# A nanobody against a thioredoxin family protein

The site on this thioredoxin family protein from Gudongella posed a mixed chemical problem. Greasy loop residues lay beside a strand carrying both acidic and basic side chains, so a binder had to cover hydrophobic surface while still satisfying the polar groups next to it.

Target sequence, possibly one domain of the protein: MEESRIFWIKDQTELDEFSARGRFILYFSSKGCNVCHSVFPKLIQLLKDHPIDIGRIDVDDSKKLAGQSLIFSIPTIIIFDEGREIHRESRFIDFLGLERLFSIMFQ

Starting nanobody, 124 residues: QVQLQESGGGLVQTGGSLRLSCKASGRTSGILLMAWSRQAPGKQREFVASIIWESGSTYYSGSVKGRFTVSRDNAKETVYLQMNDLKPEDSAVYYCAALAAKSPDYPNQQAVYWGRGTQVTVSS

Structure prediction before any mutation:
């Protein structure tokens, strides 16, 4: 995979299909979230050397998915590897920490 | 870091009521949200209800809204699920979950902790 692909996920069926990847990121946001708007491009840039597909979920359009994923605040980044949640981070993202995590995942 | 123990499950008739409890222990000061989920045989685990720990704000799945109430007792570090007007389709193992900060210094890095579940069986 040469670059991260972005999928919008609206319901559980789409989430189940997306989650078959084993390694992926879920990104929870809303249209009116200014922090979400600034965080997402930074996440994409960070993944240039370590491409991982991203499923985007709008918490206002998909309240059931937000509840199912136990979303407290936005933006929330949840990282999965081998089908398991390995990291979850919200609002004020530690991008240096994420860079280290992605490097470990790809070693 | 957070341990969760559910209780209060059992056998109940259609139309009946049951109250589940979930006691949190361990490092509970970082809890942000507690939730109930359930899993029936052959089905995926589904969200039931949640409560934001500090504010007490609640959210319910459509299938239980108006029949179930989530509440908390912060002094006992316990969350409750009051289930009224129970139906056979409510039969499941009910799991308590907590979303909690991993560390006081990094409250934005979180983990989800699960209880072992308690069985609810609704008979006709």

Numbering runs sequentially along each chain, not by an antibody scheme. All structures and outcomes here were computed, with no assay behind any verdict.

The starting nanobody surrounded target Phe72 with Leu32, Leu33, Ile52 and Leu99. Its third hypervariable loop, CDR3, ran along the target from His87 to Phe92. Its framework residues Arg45 and Phe47 met a target helix at Gln68. In each round, a script made substitutions in the running best, and the variant was compared with that design.

## The target strand and the Phe72 loop

Round 1 tried Gln110Tyr, and predicted affinity fell sharply. In CDR3, Gln110 had rested against target Arg88, exchanged a backbone hydrogen bond with it, and hydrogen-bonded to Ser90. The variant could not be placed reliably on the target. A rigid aromatic ring probably fitted poorly where a slender polar chain had lain.

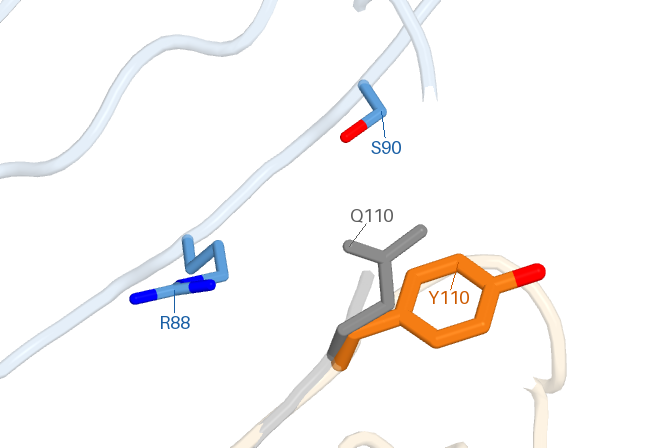
Gln110Tyr near target Arg88 and Ser90, with the variant laid onto the earlier pose; in close-ups the old side chain is gray, the new one orange and the target's residues blue. Here and below, any dashes link polar atoms that lie close in one sampled model; the text counts only contacts that most of the models share.

Leu33Val + Asn108Arg, in round 2, was strongly disfavored by the calculation. Leu33 in CDR1 had touched target Phe72, while Asn108 in CDR3 had paired its backbone with Ser90 and leaned on Phe92. No dependable binding mode emerged. Valine may have been too short, or arginine unwelcome near target Arg91, but the two effects could not be separated.

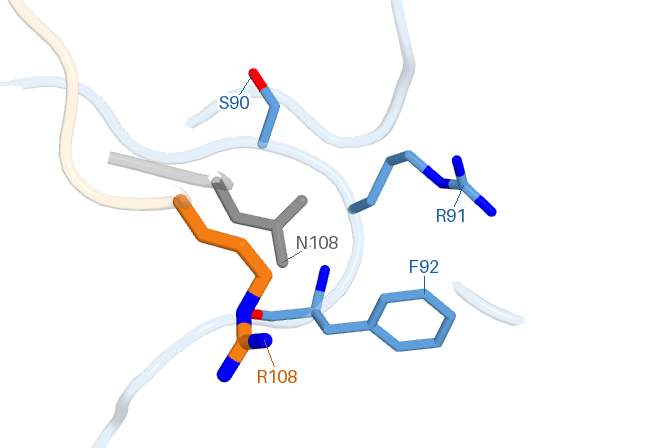
Asn108Arg with target Ser90, Arg91 and Phe92.

Round 3 combined Ile52Val + Leu99Phe and gave a far poorer predicted binder. Ile52 in CDR2 and Leu99 in CDR3 had both contacted target Phe72, with Leu99 also reaching Arg88. The variant's placement was again uncertain. Shrinking one neighbor of the ring while enlarging another plausibly spoiled the fit, though neither could be blamed individually.

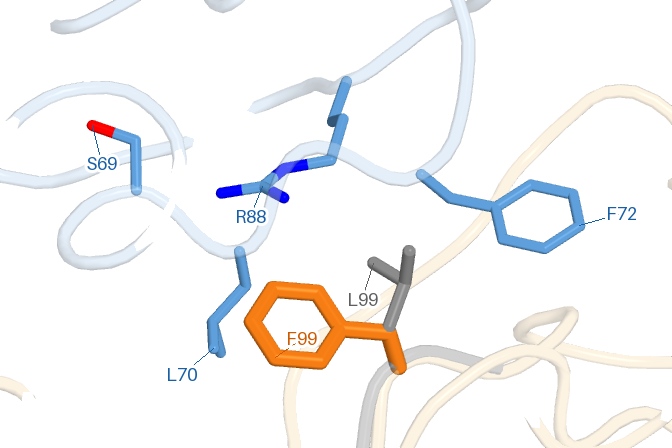
Leu99Phe near target Ser69, Leu70, Phe72 and Arg88, with the variant laid onto the earlier pose.

In round 4, Gln109Leu underperformed in silico. This CDR3 glutamine had lain against target His87 and Glu89, whereas leucine kept only the Glu89 contact. A branched hydrocarbon seemed less suited than an amide to these polar neighbors.

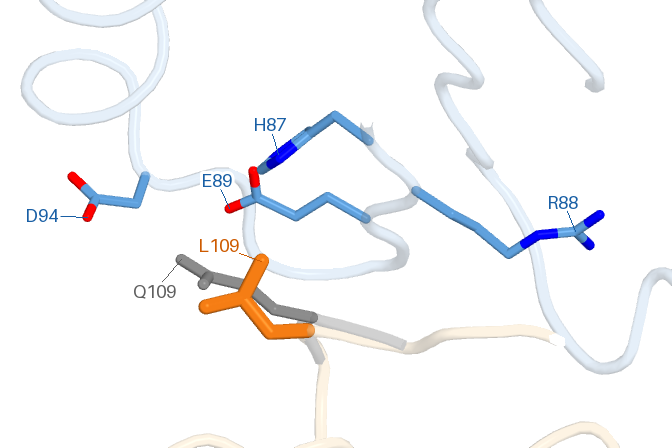
Gln109Leu with target His87, Arg88, Glu89 and Asp94.

## The helix contact and the CDR3 loop

Tyr59Phe, in round 5, left predicted affinity essentially unchanged. Both rings at this CDR2 position sat against target Lys63, suggesting that the tyrosine hydroxyl contributed little. The running best kept Tyr59.

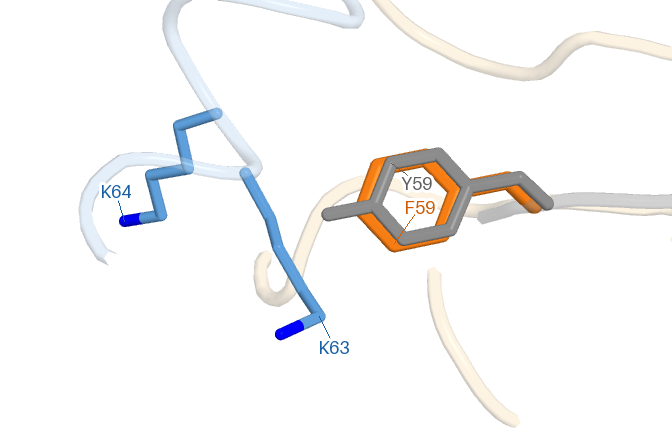
Tyr59Phe with target Lys63 and Lys64.

Round 6 tested Gln110Asp, which was predicted to weaken binding greatly. Where glutamine had engaged target Arg88 and Ser90, aspartate yielded no trustworthy complex. A negative charge might seem attractive beside arginine, but aspartate is one carbon shorter than glutamine and may have lacked the reach.

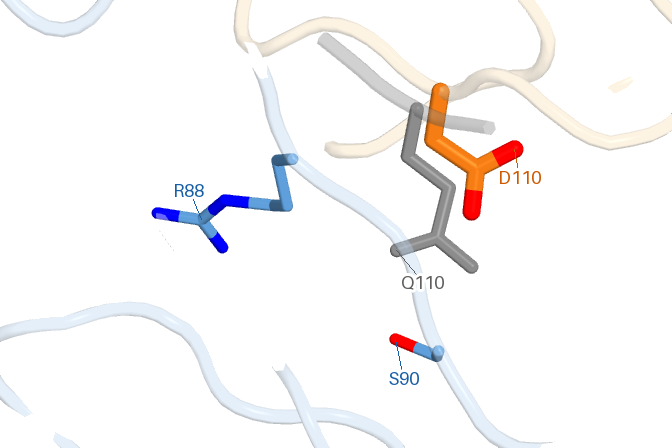
Gln110Asp near target Arg88 and Ser90, with the variant laid onto the earlier pose.

With Asp105Tyr in round 7, predicted affinity rose, and the variant became the running best. Neither residue at this CDR3 position made a steady target contact, so contacts did not explain the gain. An effect on the loop's shape or charge was possible.

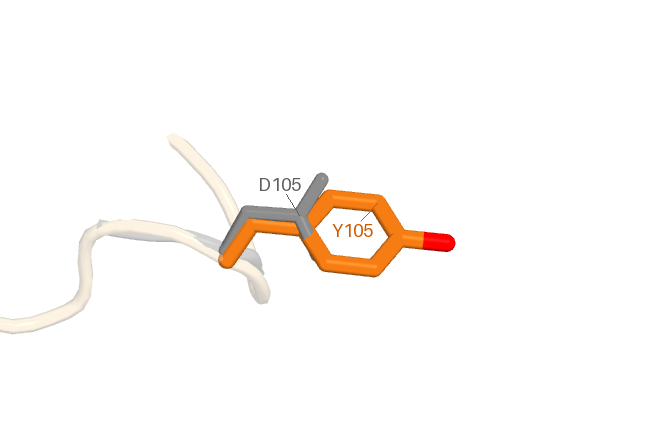
Asp105Tyr, with no target residue close enough to be drawn.

## Between target Leu70, Phe72 and Arg88

The calculation disfavored Leu99Met in round 8. Methionine touched target Phe72 and Arg88 just as leucine had, so the contacts gave no clear reason. Its longer, more flexible chain may have been costlier to hold in place.

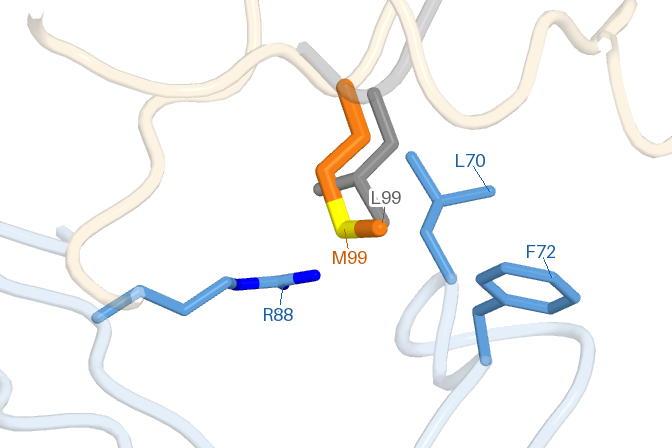
Leu99Met with target Leu70, Phe72 and Arg88.

Leu99Val, in round 9, outperformed the running best in silico and was carried forward. Valine kept target Phe72, gave up Arg88 and picked up Leu70, while binder Gln110 gained a contact with Phe72. Taken with the methionine result, this suggested that a compact side chain let the hydrophobic surfaces settle together more comfortably.

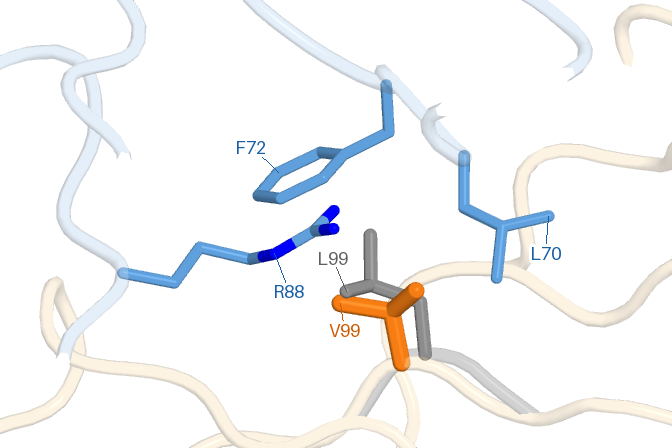
Leu99Val with target Leu70, Phe72 and Arg88.

Round 10 introduced Gln110Glu, a better predicted binder that became the running best. Glutamate retained the backbone hydrogen bond and close contact with target Arg88, along with the hydrogen bond to Ser90. The gain came even though binder residues 99 and 110 lost touch with Phe72, and Leu33 and Val112 with Leu70.

Glutamate has glutamine's length but carries a negative charge, so attraction to Arg88 was a reasonable inference, although no salt bridge was identified. Length would also account for the aspartate result, bearing in mind that it came from an earlier design.

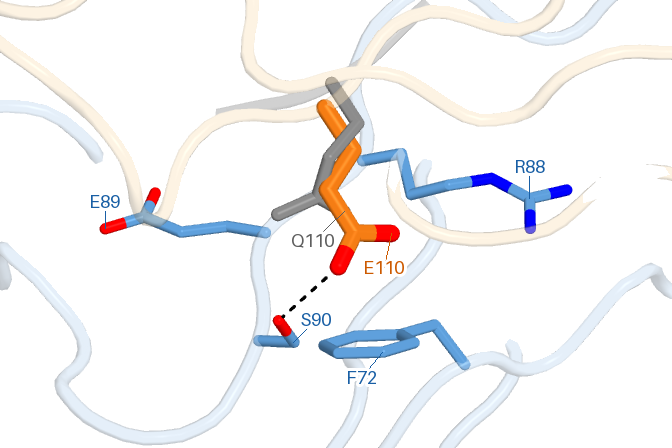
Gln110Glu with target Phe72, Arg88, Glu89 and Ser90.

## The rim and the His87 side of the strand

Tyr106Arg made no appreciable difference to predicted affinity in round 11 and was not kept. Neither side chain at this CDR3 position held a steady contact with the target, consistent with a tolerant spot outside the interface.

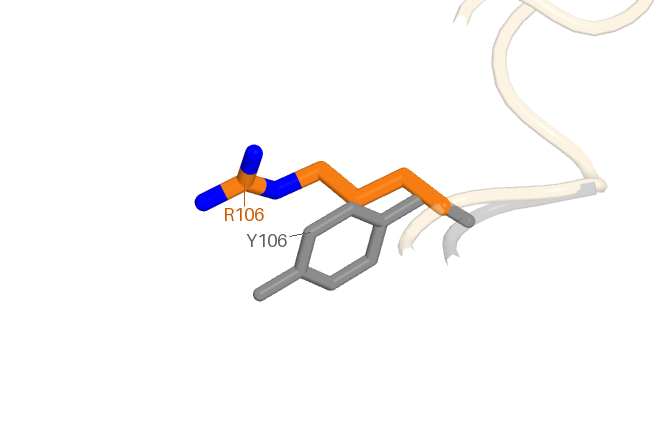
Tyr106Arg, with no target residue near enough to be drawn.

In round 12, Ala35Pro + Tyr59Val underperformed badly in silico. Ala35 in CDR1 had grazed target Leu70, and Tyr59 had rested on Lys63. The nanobody now adopted a different pose, with Pro35 brushing target Pro41 and Gln45, and Val59 against Ser38. Proline lacks a backbone NH and may have distorted the nanobody, while valine may have been too short for Lys63. Neither was tested alone.

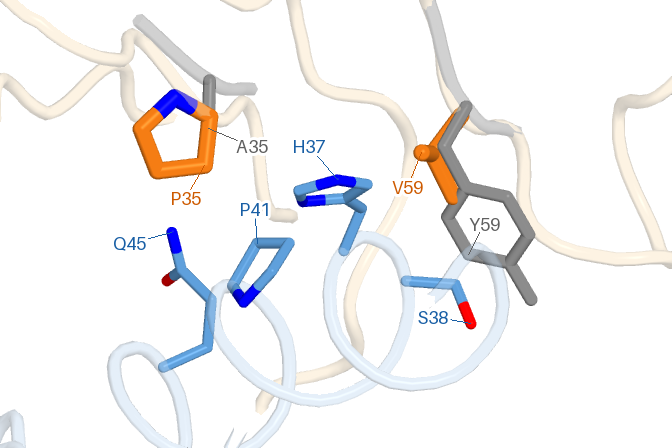
Ala35Pro + Tyr59Val with target His37, Ser38, Pro41 and Gln45, with the old binder laid onto the new pose.

Round 13 made Lys102Gln, and predicted affinity fell. The CDR3 lysine had only skimmed target His87, and glutamine made no lasting contact. So faint an interaction was a thin explanation, and losing the positive charge may also have mattered.

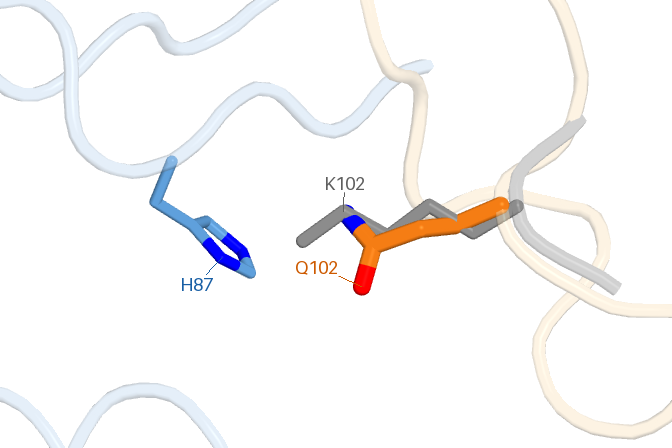
Lys102Gln with target His87.

Gln109Glu, in round 14, was a much poorer predicted binder. Glutamine had contacted target His87 and Glu89, but glutamate ended up against Phe7 in a different pose. Repulsion from Glu89 was a likely cause. The amide-to-acid swap favored at position 110 here pointed toward an acidic neighbor instead of a basic one.

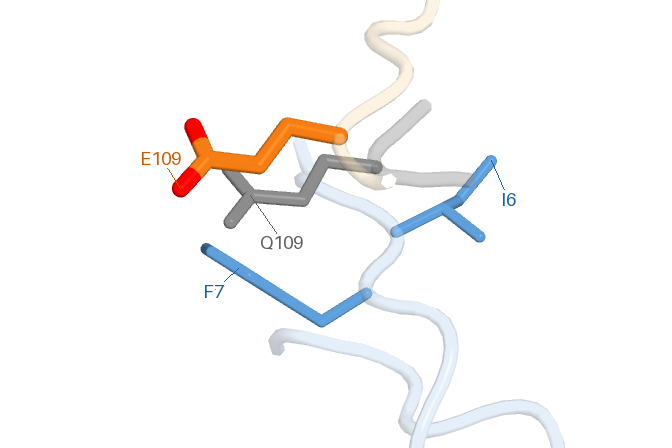
Gln109Glu with target Ile6 and Phe7, with the old binder laid onto the new pose.

## Around target Lys63 and Leu70

Round 15 paired Tyr59Leu + Tyr106Arg, which was predicted to strengthen binding, and both were carried forward. Leu59 kept the contact with target Lys63, and Arg106 still had no steady partner. Elsewhere, binder Ala97 and Val112 gained contacts with Leu70.

Because Tyr106Arg alone had been neutral on the same design, leucine was the likelier contributor, though the two may have acted jointly. Leucine could have covered the lysine's hydrocarbon stem with less bulk than a ring, letting the nanobody sit closer to Leu70.

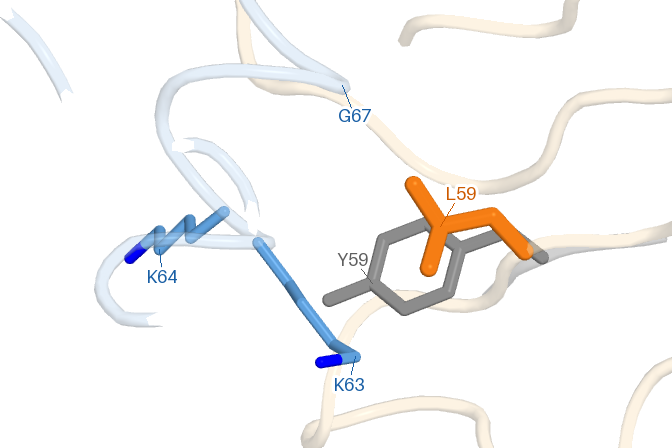
Tyr59Leu with target Lys63, Lys64 and Gly67.

Predicted affinity dropped steeply with Val112Phe in round 16. This CDR3 valine had nestled against target Leu70 and Arg88, and with phenylalanine no reliable pose was found. The ring was probably too large for that space.

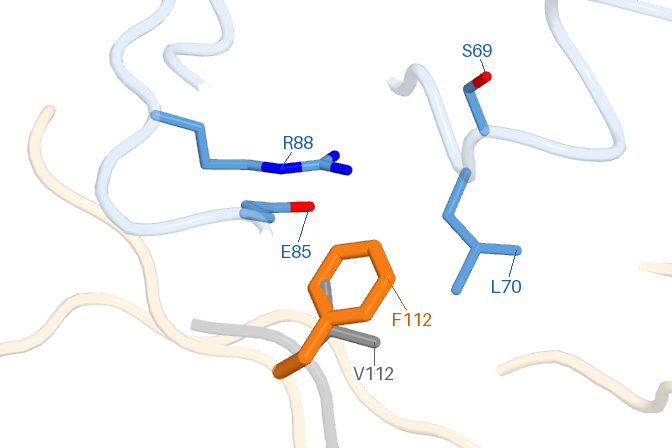
Val112Phe with target Ser69, Leu70, Glu85 and Arg88.

## The whole interface

The overall best was the round 15 design, carrying Tyr59Leu + Leu99Val + Asp105Tyr + Tyr106Arg + Gln110Glu. It far outperformed the starting nanobody in silico, and its interface was modelled with confidence.

Final sequence: QVQLQESGGGLVQTGGSLRLSCKASGRTSGILLMAWSRQAPGKQREFVASIIWESGSTLYSGSVKGRFTVSRDNAKETVYLQMNDLKPEDSAVYYCAAVAAKSPYRPNQEAVYWGRGTQVTVSS

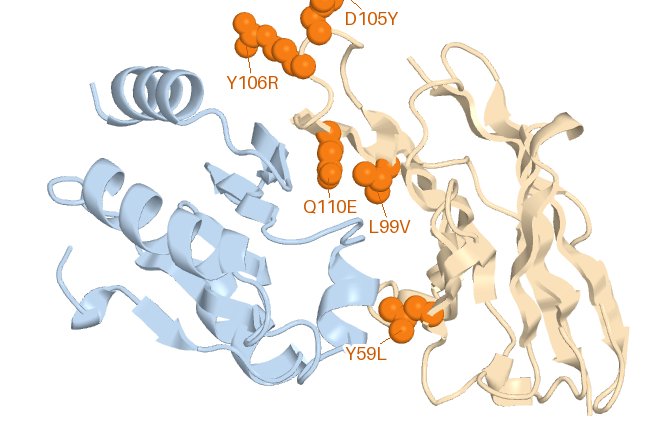
The final complex, with the target pale blue, the binder pale orange and the side chains that differ from the start as orange spheres.

On the target's hydrophobic loop, the predictions favored modest aliphatic side chains. Binder Leu32, Leu33 and Ile52 covered Phe72, while Ala97, Val99 and Val112 joined Trp114 around Leu70. Along the helix, Leu59 suited Lys63, and Arg45 and Phe47 made backbone hydrogen bonds to Gln68.

On the target strand, the predictions favored backbone pairing supported by well-matched polar side chains. Binder Asn108 paired with Ser90 and Glu110 with Arg88, while Pro107 hydrogen-bonded through its backbone to Arg91. Position 110 preferred an acid with glutamine's reach, and position 109 a neutral amide beside His87 and Glu89. Lys102 and Tyr105 were also preferred, for less clear reasons.

The calculations argued against aromatic bulk at binder positions 110 and 112, a short acid at 110, methionine at 99, and either leucine or glutamate at 109.